A helical minibinder against a stress-response A/B barrel protein

Our starting design is a 94-residue minibinder that lays its second and third helices against a mostly helical face of its target, a stress-response A/B barrel domain-containing protein from Eurotiales. The structures and effects we discuss all come from a computational model, so they are plausible predictions that have not been checked by experiment.

Here is the target: MAITHVVIFSFKPDISDTDREHALNSLREIKDKALHPTTGKPLAKSLTGGKNNSPKNFNQKGYQYAFTWEFDSAEDCDYYTFKDPYHSLITPVVLNAVKNVIVVDYTPGEW

And here is the starting binder: SEEEKYKRVIELSNQQIAIAKKELAIAEKIAELGKETEEDKKEKKEYEKELNKLARERYEIAQKIKPSPKQLEVMIKLNKELSDILLKIIDYNN

A model of the two together, with the target as the first chain:
């Protein structure tokens, strides 16, 4: 079953431009660096991300960015989350820059 | 040597975890403070100053860690432990 993995976050208010860009670049590189161990293909079928453009009255907590991964299976999502070396390497770096984060996983079409 | 490199990666990762545990303890102390008195506000600022210092130290250690294929399994385990602690710290921002 396909999995959509959504990460929504804000950076610490005193973060440098260099550290912000490093965190964003690390996330953007996930598709190319988090690879299936046997096929060498990306674990994520797609990865998109961007700056939050929602009106402020819908975003009172001030979340700044969202990234969305699409995985073909829960197995690929679990490998990405728990076993992938690149994800493991960058997660503490990203979390060090973050003030708040929300993670949501869902199966498209399951309500 | 390869053994020395392996021990160095584990040492640095364990230092990061130790610092993160100190940060978590401070985050817990901040959460226990009242928000209304000047004494509470002053004490919170001192704790926040120490949190920022510790986070900076942990970041500097992270820049020294260079993963290699031989260390991969242990690095995944240690980075997961660190990430779990960091998520708990972040949760106190809510």
């Amino acid at each position: 079953m396909a999995i959509t993995h959504v990460v929504i976050f804000s950076f610490k208010p005193d973060i440098s431009d260099t550290d912000r860009e490093h965190a964003l670049n690390s996330l953007r590189e996930i598709k190319d660096k988090a690879l299936h161990p046997t096929t060498g293909k990306p674990l994520a079928k797609s990865l998109t991300g961007g700056k939050n453009n929602s009106p402020k009255n819908f975003n009172q907590k001030g979340y700044q960015y969202a990234f969305t991964w699409e995985f073909d299976s829960a197995e690929d999502c679990d490998y990405y989350t728990f076993k992938d070396p690149y994800h493991s390497l960058i997660t503490p770096v990203v979390l060090n820059a973050v003030k708040n984060v929300i993670v949501v996983d869902y199966t498209p079409g399951e309500w | 040597s390869e053994e020395e490199k392996y021990k160095r990666v584990i040492e640095l990762s364990n230092q990061q975890i130790a610092i993160a545990k100190k940060e978590l303890a401070i985050a817990e102390k901040i959460a226990e403070l009242g928000k209304e008195t000047e004494e509470d506000k002053k004490e919170k600022k001192e704790y926040e100053k120490e949190l920022n210092k510790l986070a900076r130290e942990r970041y500097e250690i992270a820049q020294k860690i260079k993963p290699s294929p031989k260390q991969l399994e242990v690095m995944i385990k240690l980075n997961k432990e660190l990430s779990d602690i960091l998520l708990k710290i972040i949760d106190y921002n809510n």

On helix 2, binder R58 hydrogen bonds to target N96, and binder Y59 to target D19. Helix 3 provides a largely hydrophobic strip, with binder L72 and I76 on target P85, and binder L82, L86, L87 and I90 spread across target P92 and L95. Each mutant is built on, and compared with, the best binder so far, which we call the incumbent.

We begin with E48D and N79S. Binder E48 has no steady contact, while N79 bonds to the backbone of target S88 and rests on target P92. This mutant is a far better predicted binder and becomes the incumbent. The pose shifts: D48 forms a salt bridge with target K12, S79 keeps the backbone bond, and binder N52 and R56 reach target D19 and T18. The shorter side chains may let helix 2 settle more closely, though we cannot divide the credit.

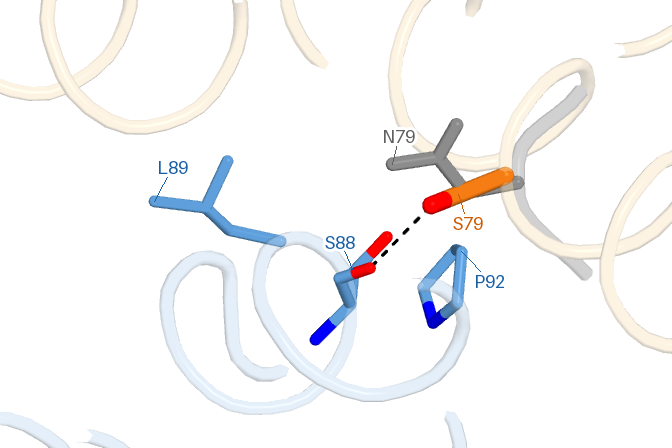
N79S beside target S88, L89 and P92, with the old side chain gray, the new one orange and target residues blue. These views use one predicted model apiece and draw its polar contacts as dashes; only those that persist from model to model count as bonds in the text.

Next come D48E and R58K. In the incumbent, D48 pairs with target K12 and R58 bonds to the backbone of target L89. Predicted binding is greatly reduced. E48 retains the salt bridge, but K58 merely leans on target L89, and binder N94 loses its bonds to target K99 and N100. Both charges are conserved, so side-chain geometry probably matters.

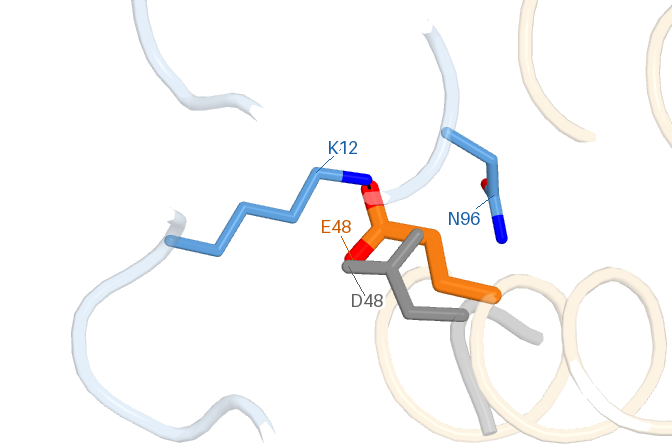
D48E with target K12 and N96.

Now take R58Q with Q63K, replacing that backbone-bonding arginine and a glutamine that grazes target K33, Y86 and L89. The mutant scores far below the incumbent. In a shifted pose, Q58 lies against target N96, K63 has no steady partner, and binder D48 loses its salt bridge. The arginine may help hold helix 2 in register.

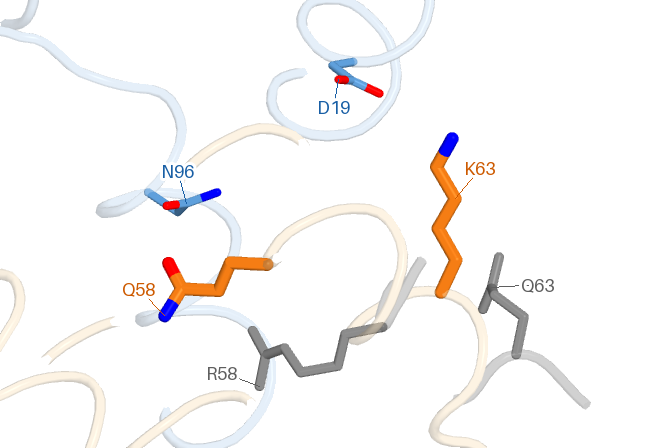
Q63K and R58Q near target D19 and N96, with the old binder laid onto the new pose.

A55Q and V74E alter an alanine sitting on target V93 and a valine with no regular contact. Together they are computed to be strongly unfavorable. The binder moves, Q55 only skims target K12 and N96, and E74 stays unengaged. Plausibly, glutamine needs more room than the alanine's site offers.

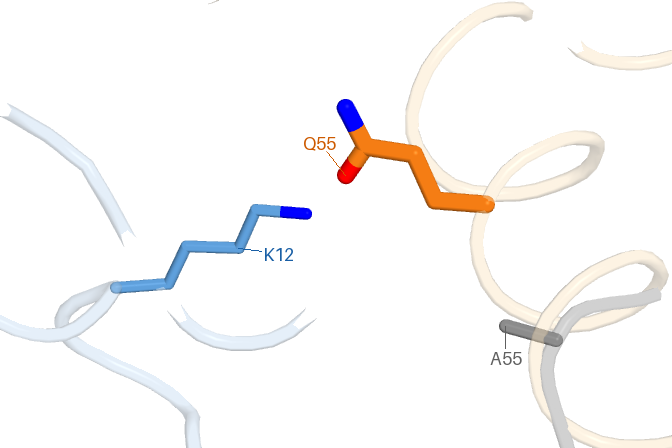
A55Q near target K12, with the old binder superimposed on the new pose.

D48S and I76Y change the partner of target K12 and an isoleucine that brushes target F82, K83 and S88. The result is a much poorer predicted binder. The model cannot place it reliably, so we have no new contacts to read, although losing the negative charge is a reasonable suspect.

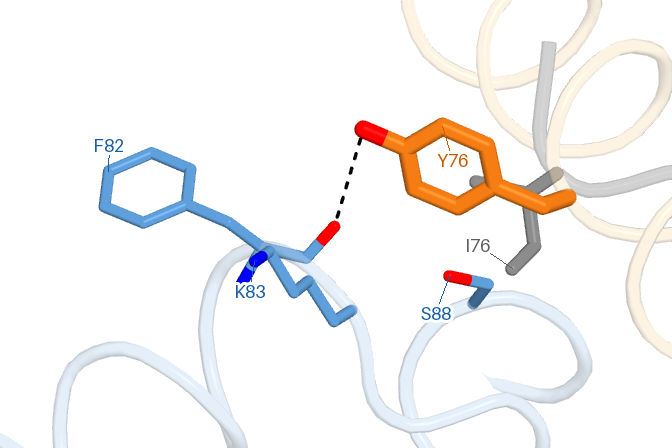
I76Y beside target F82, K83 and S88.

I76Y also appears with K45R, at a lysine just within reach of target D14. Predicted binding is essentially unchanged, and the incumbent stays. R45 settles against target D14, while Y76 contacts target F82 and S88 and bonds to the former's backbone. Added contacts need not bring a gain. Since tyrosine is tolerated here, D48S looks the likelier cause of the previous result.

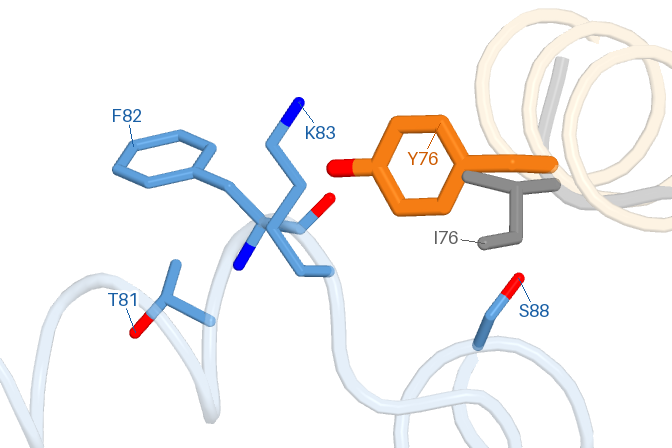
I76Y among target T81, F82, K83 and S88.

Consider D48Q and L51I, where the aspartate pairs with target K12 and the leucine touches target N96. This pair is predicted to weaken binding sharply. Neither new residue holds a contact, and the shifted binder loses its N52 bond to target D19. A neutral amide cannot replace a salt bridge, and branched isoleucine may also suit the helix less well.

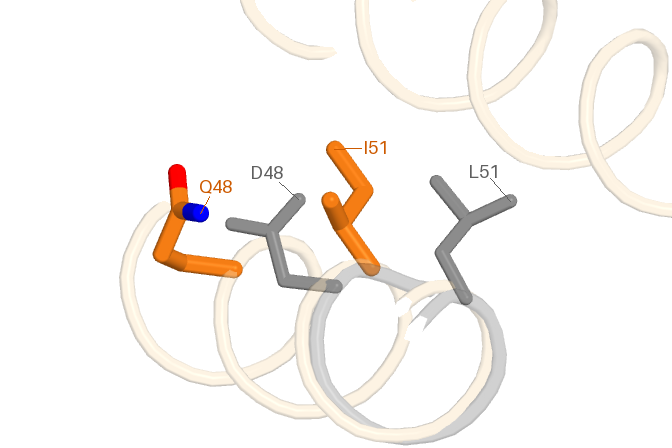
D48Q and L51I, with the old binder laid onto the new pose and no target residue near enough to draw.

Q63Y and I76Y put tyrosines at two lightly touching positions, the first near target K33, Y86 and L89, the second near target F82. Predicted binding is much reduced. No dependable pose emerges to explain it, but the earlier tolerance of I76Y points toward Q63Y or the combination.

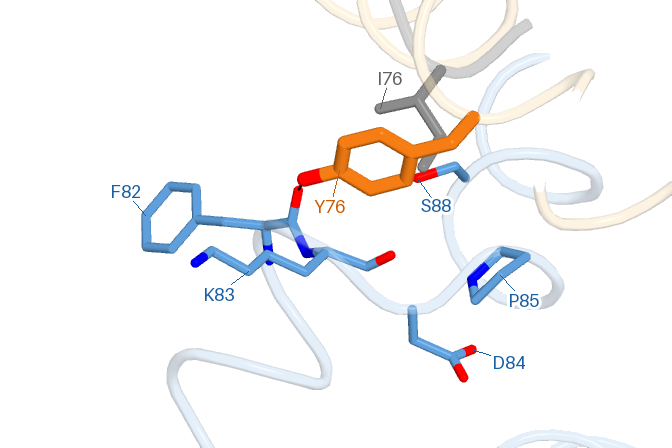
I76Y with target F82, K83, D84, P85 and S88.

At the binder's C-terminal end we have L87V and N94M. L87 rests on target L95, and N94 hydrogen bonds to target N100 and the backbone of target K99. The mutant scores about level with the incumbent and is not kept. V87 still reaches target L95, and M94 trades the bonds for packing against target N100, which suggests those bonds are dispensable.

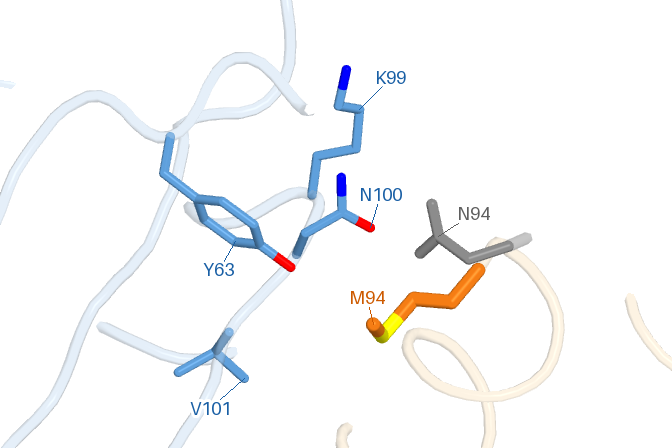
N94M near target K99, N100 and V101.

D48N and I76K replace the aspartate on target K12 and the isoleucine that skims target F82, K83 and S88. This is a far poorer predicted binder, with no trustworthy pose. Asparagine has aspartate's shape without its charge, and a lysine near target K83 might add repulsion.

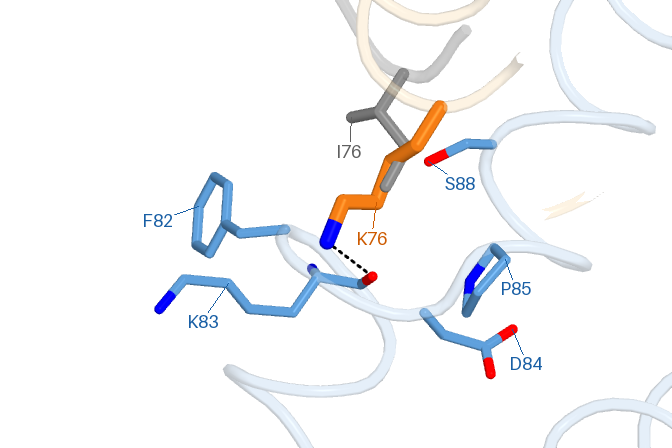
I76K beside target F82, K83, D84, P85 and S88.

D48E returns, now with Y59F. D48 holds target K12, while Y59 lies among target H22, Y86, L89 and I90 and hydrogen bonds to target E29 and Y86. These changes are computed to be highly unfavorable. The pose moves, E48 disengages, and F59 ends up on target D19 and N96. The longer acid, the missing hydroxyl or both could be responsible.

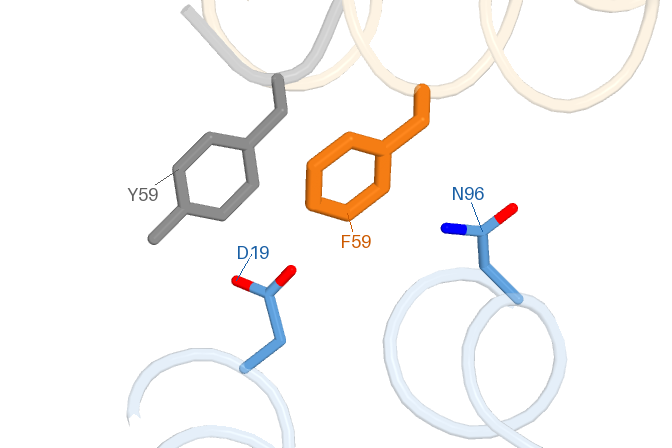
Y59F near target D19 and N96, with the old binder laid onto the new pose.

E46A and Y59N change a glutamate with no steady partner and that same tyrosine beside target H22. Predicted binding is improved, and this mutant becomes the incumbent. A46 stays unengaged, while N59 hydrogen bonds to target H22 and touches target V93. Binder Q16 now bonds to target N96, and binder M75 meets target L89. A smaller polar residue at 59 may let the helices seat better, though E46A could contribute too.

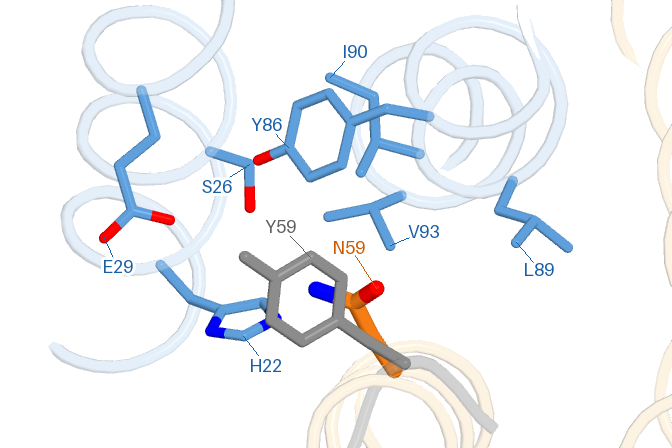
Y59N among target H22, E29, Y86, L89, I90 and V93.

From this incumbent, N59Y and I65F replace the asparagine on target H22 and a loop isoleucine with no regular contact. The mutant is a poorer predicted binder. Y59 regains its bond to target E29, F65 finds no partner, and the recent contacts of binder Q16 and M75 disappear. That fits a preference for something small at 59, without excluding an effect of the loop change.

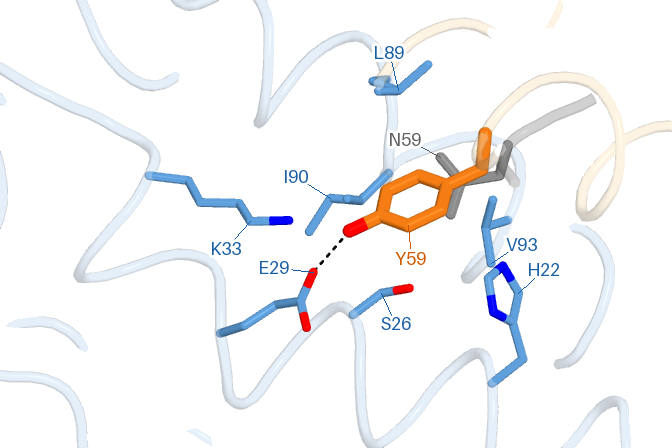
N59Y with target H22, E29, L89, I90 and V93.

R58N and N59Y alter neighbors that bond to the backbone of target L89 and to target H22, respectively. The pair scores far below the incumbent, and its placement is too uncertain to interpret. The drop is larger than when N59Y came with I65F, which suggests that losing the arginine is costly.

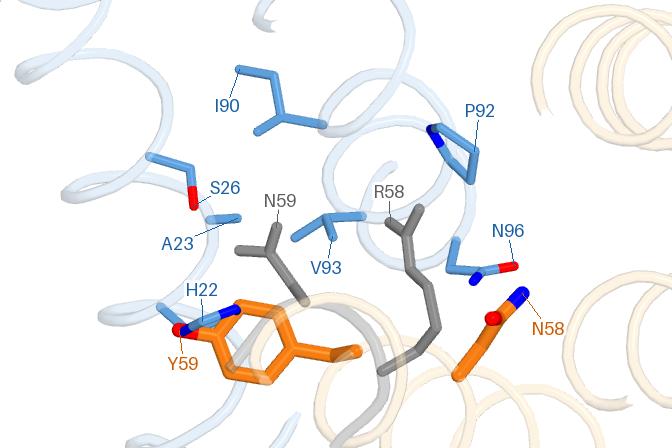
N59Y and R58N near target H22, I90, P92, V93 and N96, with the mutant laid onto the earlier pose.

With N59H and M75Q, we change the partner of target H22 and a methionine resting on target L89. They are predicted to weaken binding. H59 keeps the bond to target H22, but Q75 only grazes target S88, and binder Q16 lets go of target N96. The bulkier ring or the lost hydrophobic contact may be to blame.

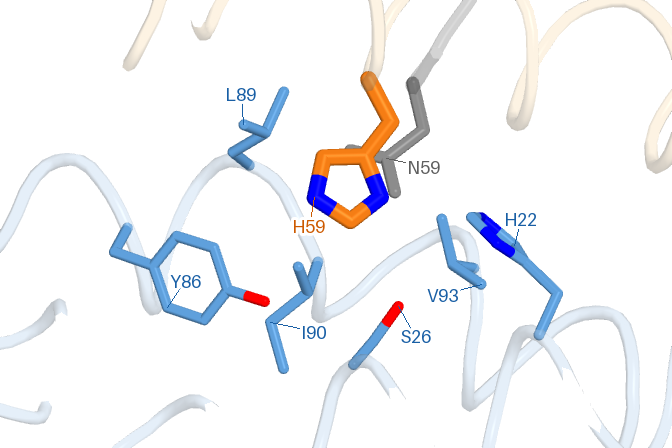
N59H among target H22, Y86, L89, I90 and V93.

R58V and N94G remove side chains that bond to the backbone of target L89 and to target N100. Predicted binding is reduced. V58 holds no contact, G94 hardly reaches target N100, and binder R56 leaves target T18. Since methionine was tolerated at 94, the arginine seems the more important loss.

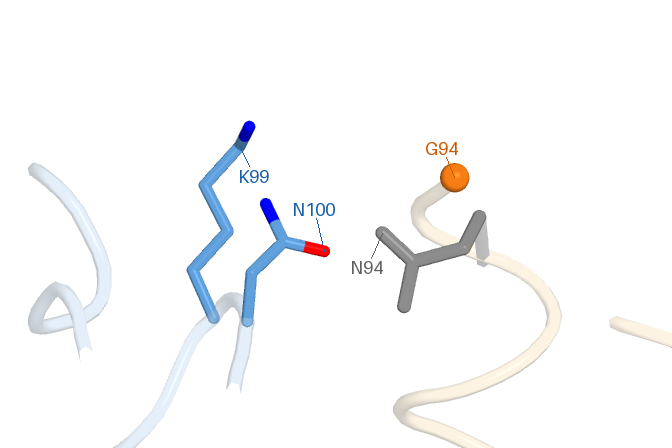
N94G beside target K99 and N100.

N52H and L86Y enlarge an asparagine touching target D19 and N96 and a leucine lying on target P92, L95 and N96. The computed effect is roughly neutral, so the incumbent stays. H52 bonds to target N96 and reaches target A97, while binder Y86 keeps the leucine's partners. Elsewhere, binder E23 pairs with target K12 and binder A55 leaves target V93, so gains and losses may cancel.

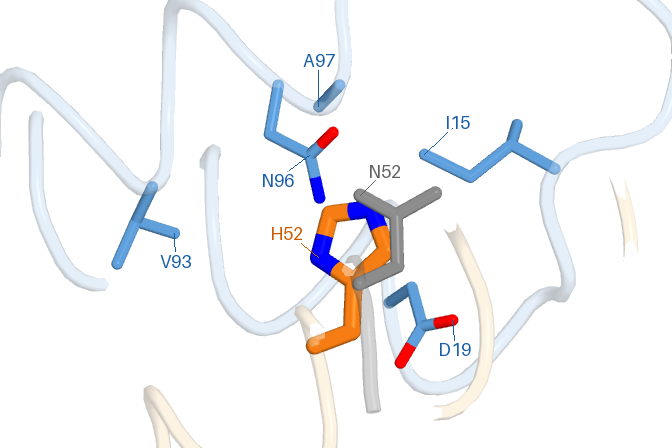
N52H with target I15, D19, V93, N96 and A97.

Now A55Y and I76V, at the alanine on target V93 and an isoleucine that in this incumbent lies against target P85 and S88. The combination is computed to be unfavorable. V76 keeps both partners, but the pose shifts, Y55 lands on target N96, and binder D48 loses its salt bridge. As with glutamine, bulk at 55 probably displaces helix 2.

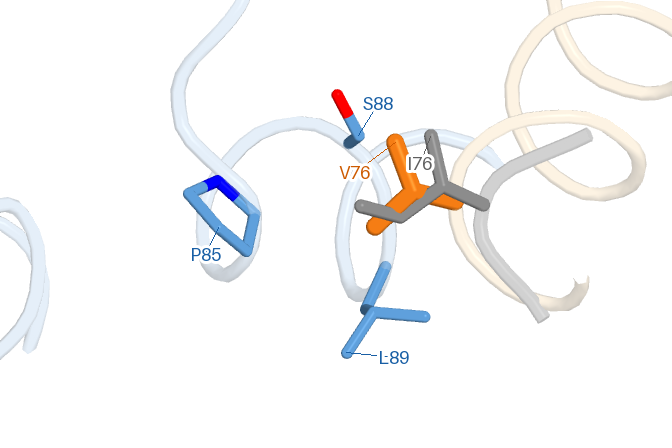
I76V beside target P85, S88 and L89.

E60N and L86F change a glutamate that brushes target H22 and the leucine on target P92, L95 and N96. This mutant scores below the incumbent. N60 has no steady contact, F86 retains the leucine's partners, and binder Q16 and L51 lose their bonds to target N96. Because tyrosine at 86 was tolerated with similar losses, the contacts do not clearly explain this result.

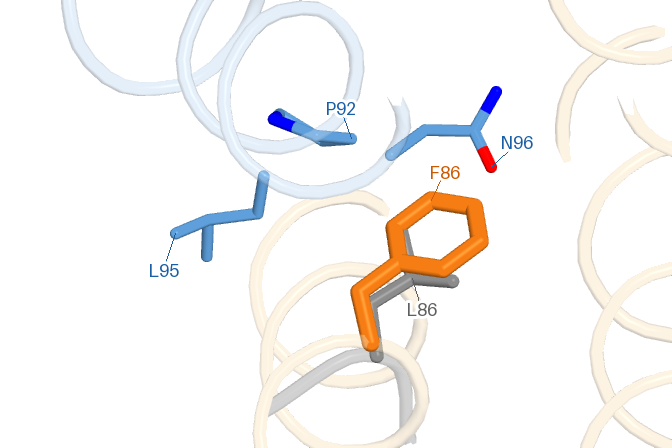
L86F with target P92, L95 and N96.

The best design overall is the incumbent carrying E46A, E48D, Y59N and N79S. It is a far better predicted binder than the start, and its interface is modelled with confidence.

Here is its sequence: SEEEKYKRVIELSNQQIAIAKKELAIAEKIAELGKETEEDKKEKKAYDKELNKLARERNEIAQKIKPSPKQLEVMIKLSKELSDILLKIIDYNN

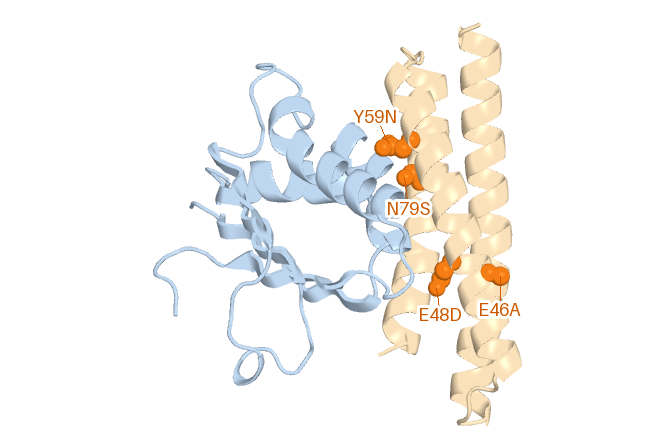
The whole final complex, with the target pale blue, the binder pale orange and the side chains that differ from the start as orange spheres.

So what does this target want from a binder? Every change came paired with another, so our lessons about single positions are inferences. Along helix 2, the predictions favor a short acid at 48 for target K12, a small residue at 55 against target V93, arginine at 58 to reach the backbone of target L89, and a compact hydrogen-bonding residue at 59 for target H22. Binder K45 and R56 add salt bridges to target D14 and D19.

Along helix 3, the predictions favor serine at 79 beside the backbone of target S88, within a hydrophobic strip: binder 72 and 76 on target P85, binder 75 on target L89, and binder 82, 86, 87 and 90 over target P92 and L95. Binder positions 45, 52, 76, 86, 87 and 94 tolerate some variation, without evident gain. The predictions argue against neutralizing or lengthening the acid at 48, replacing the arginine at 58, and adding bulk at 55, 59 or perhaps 63.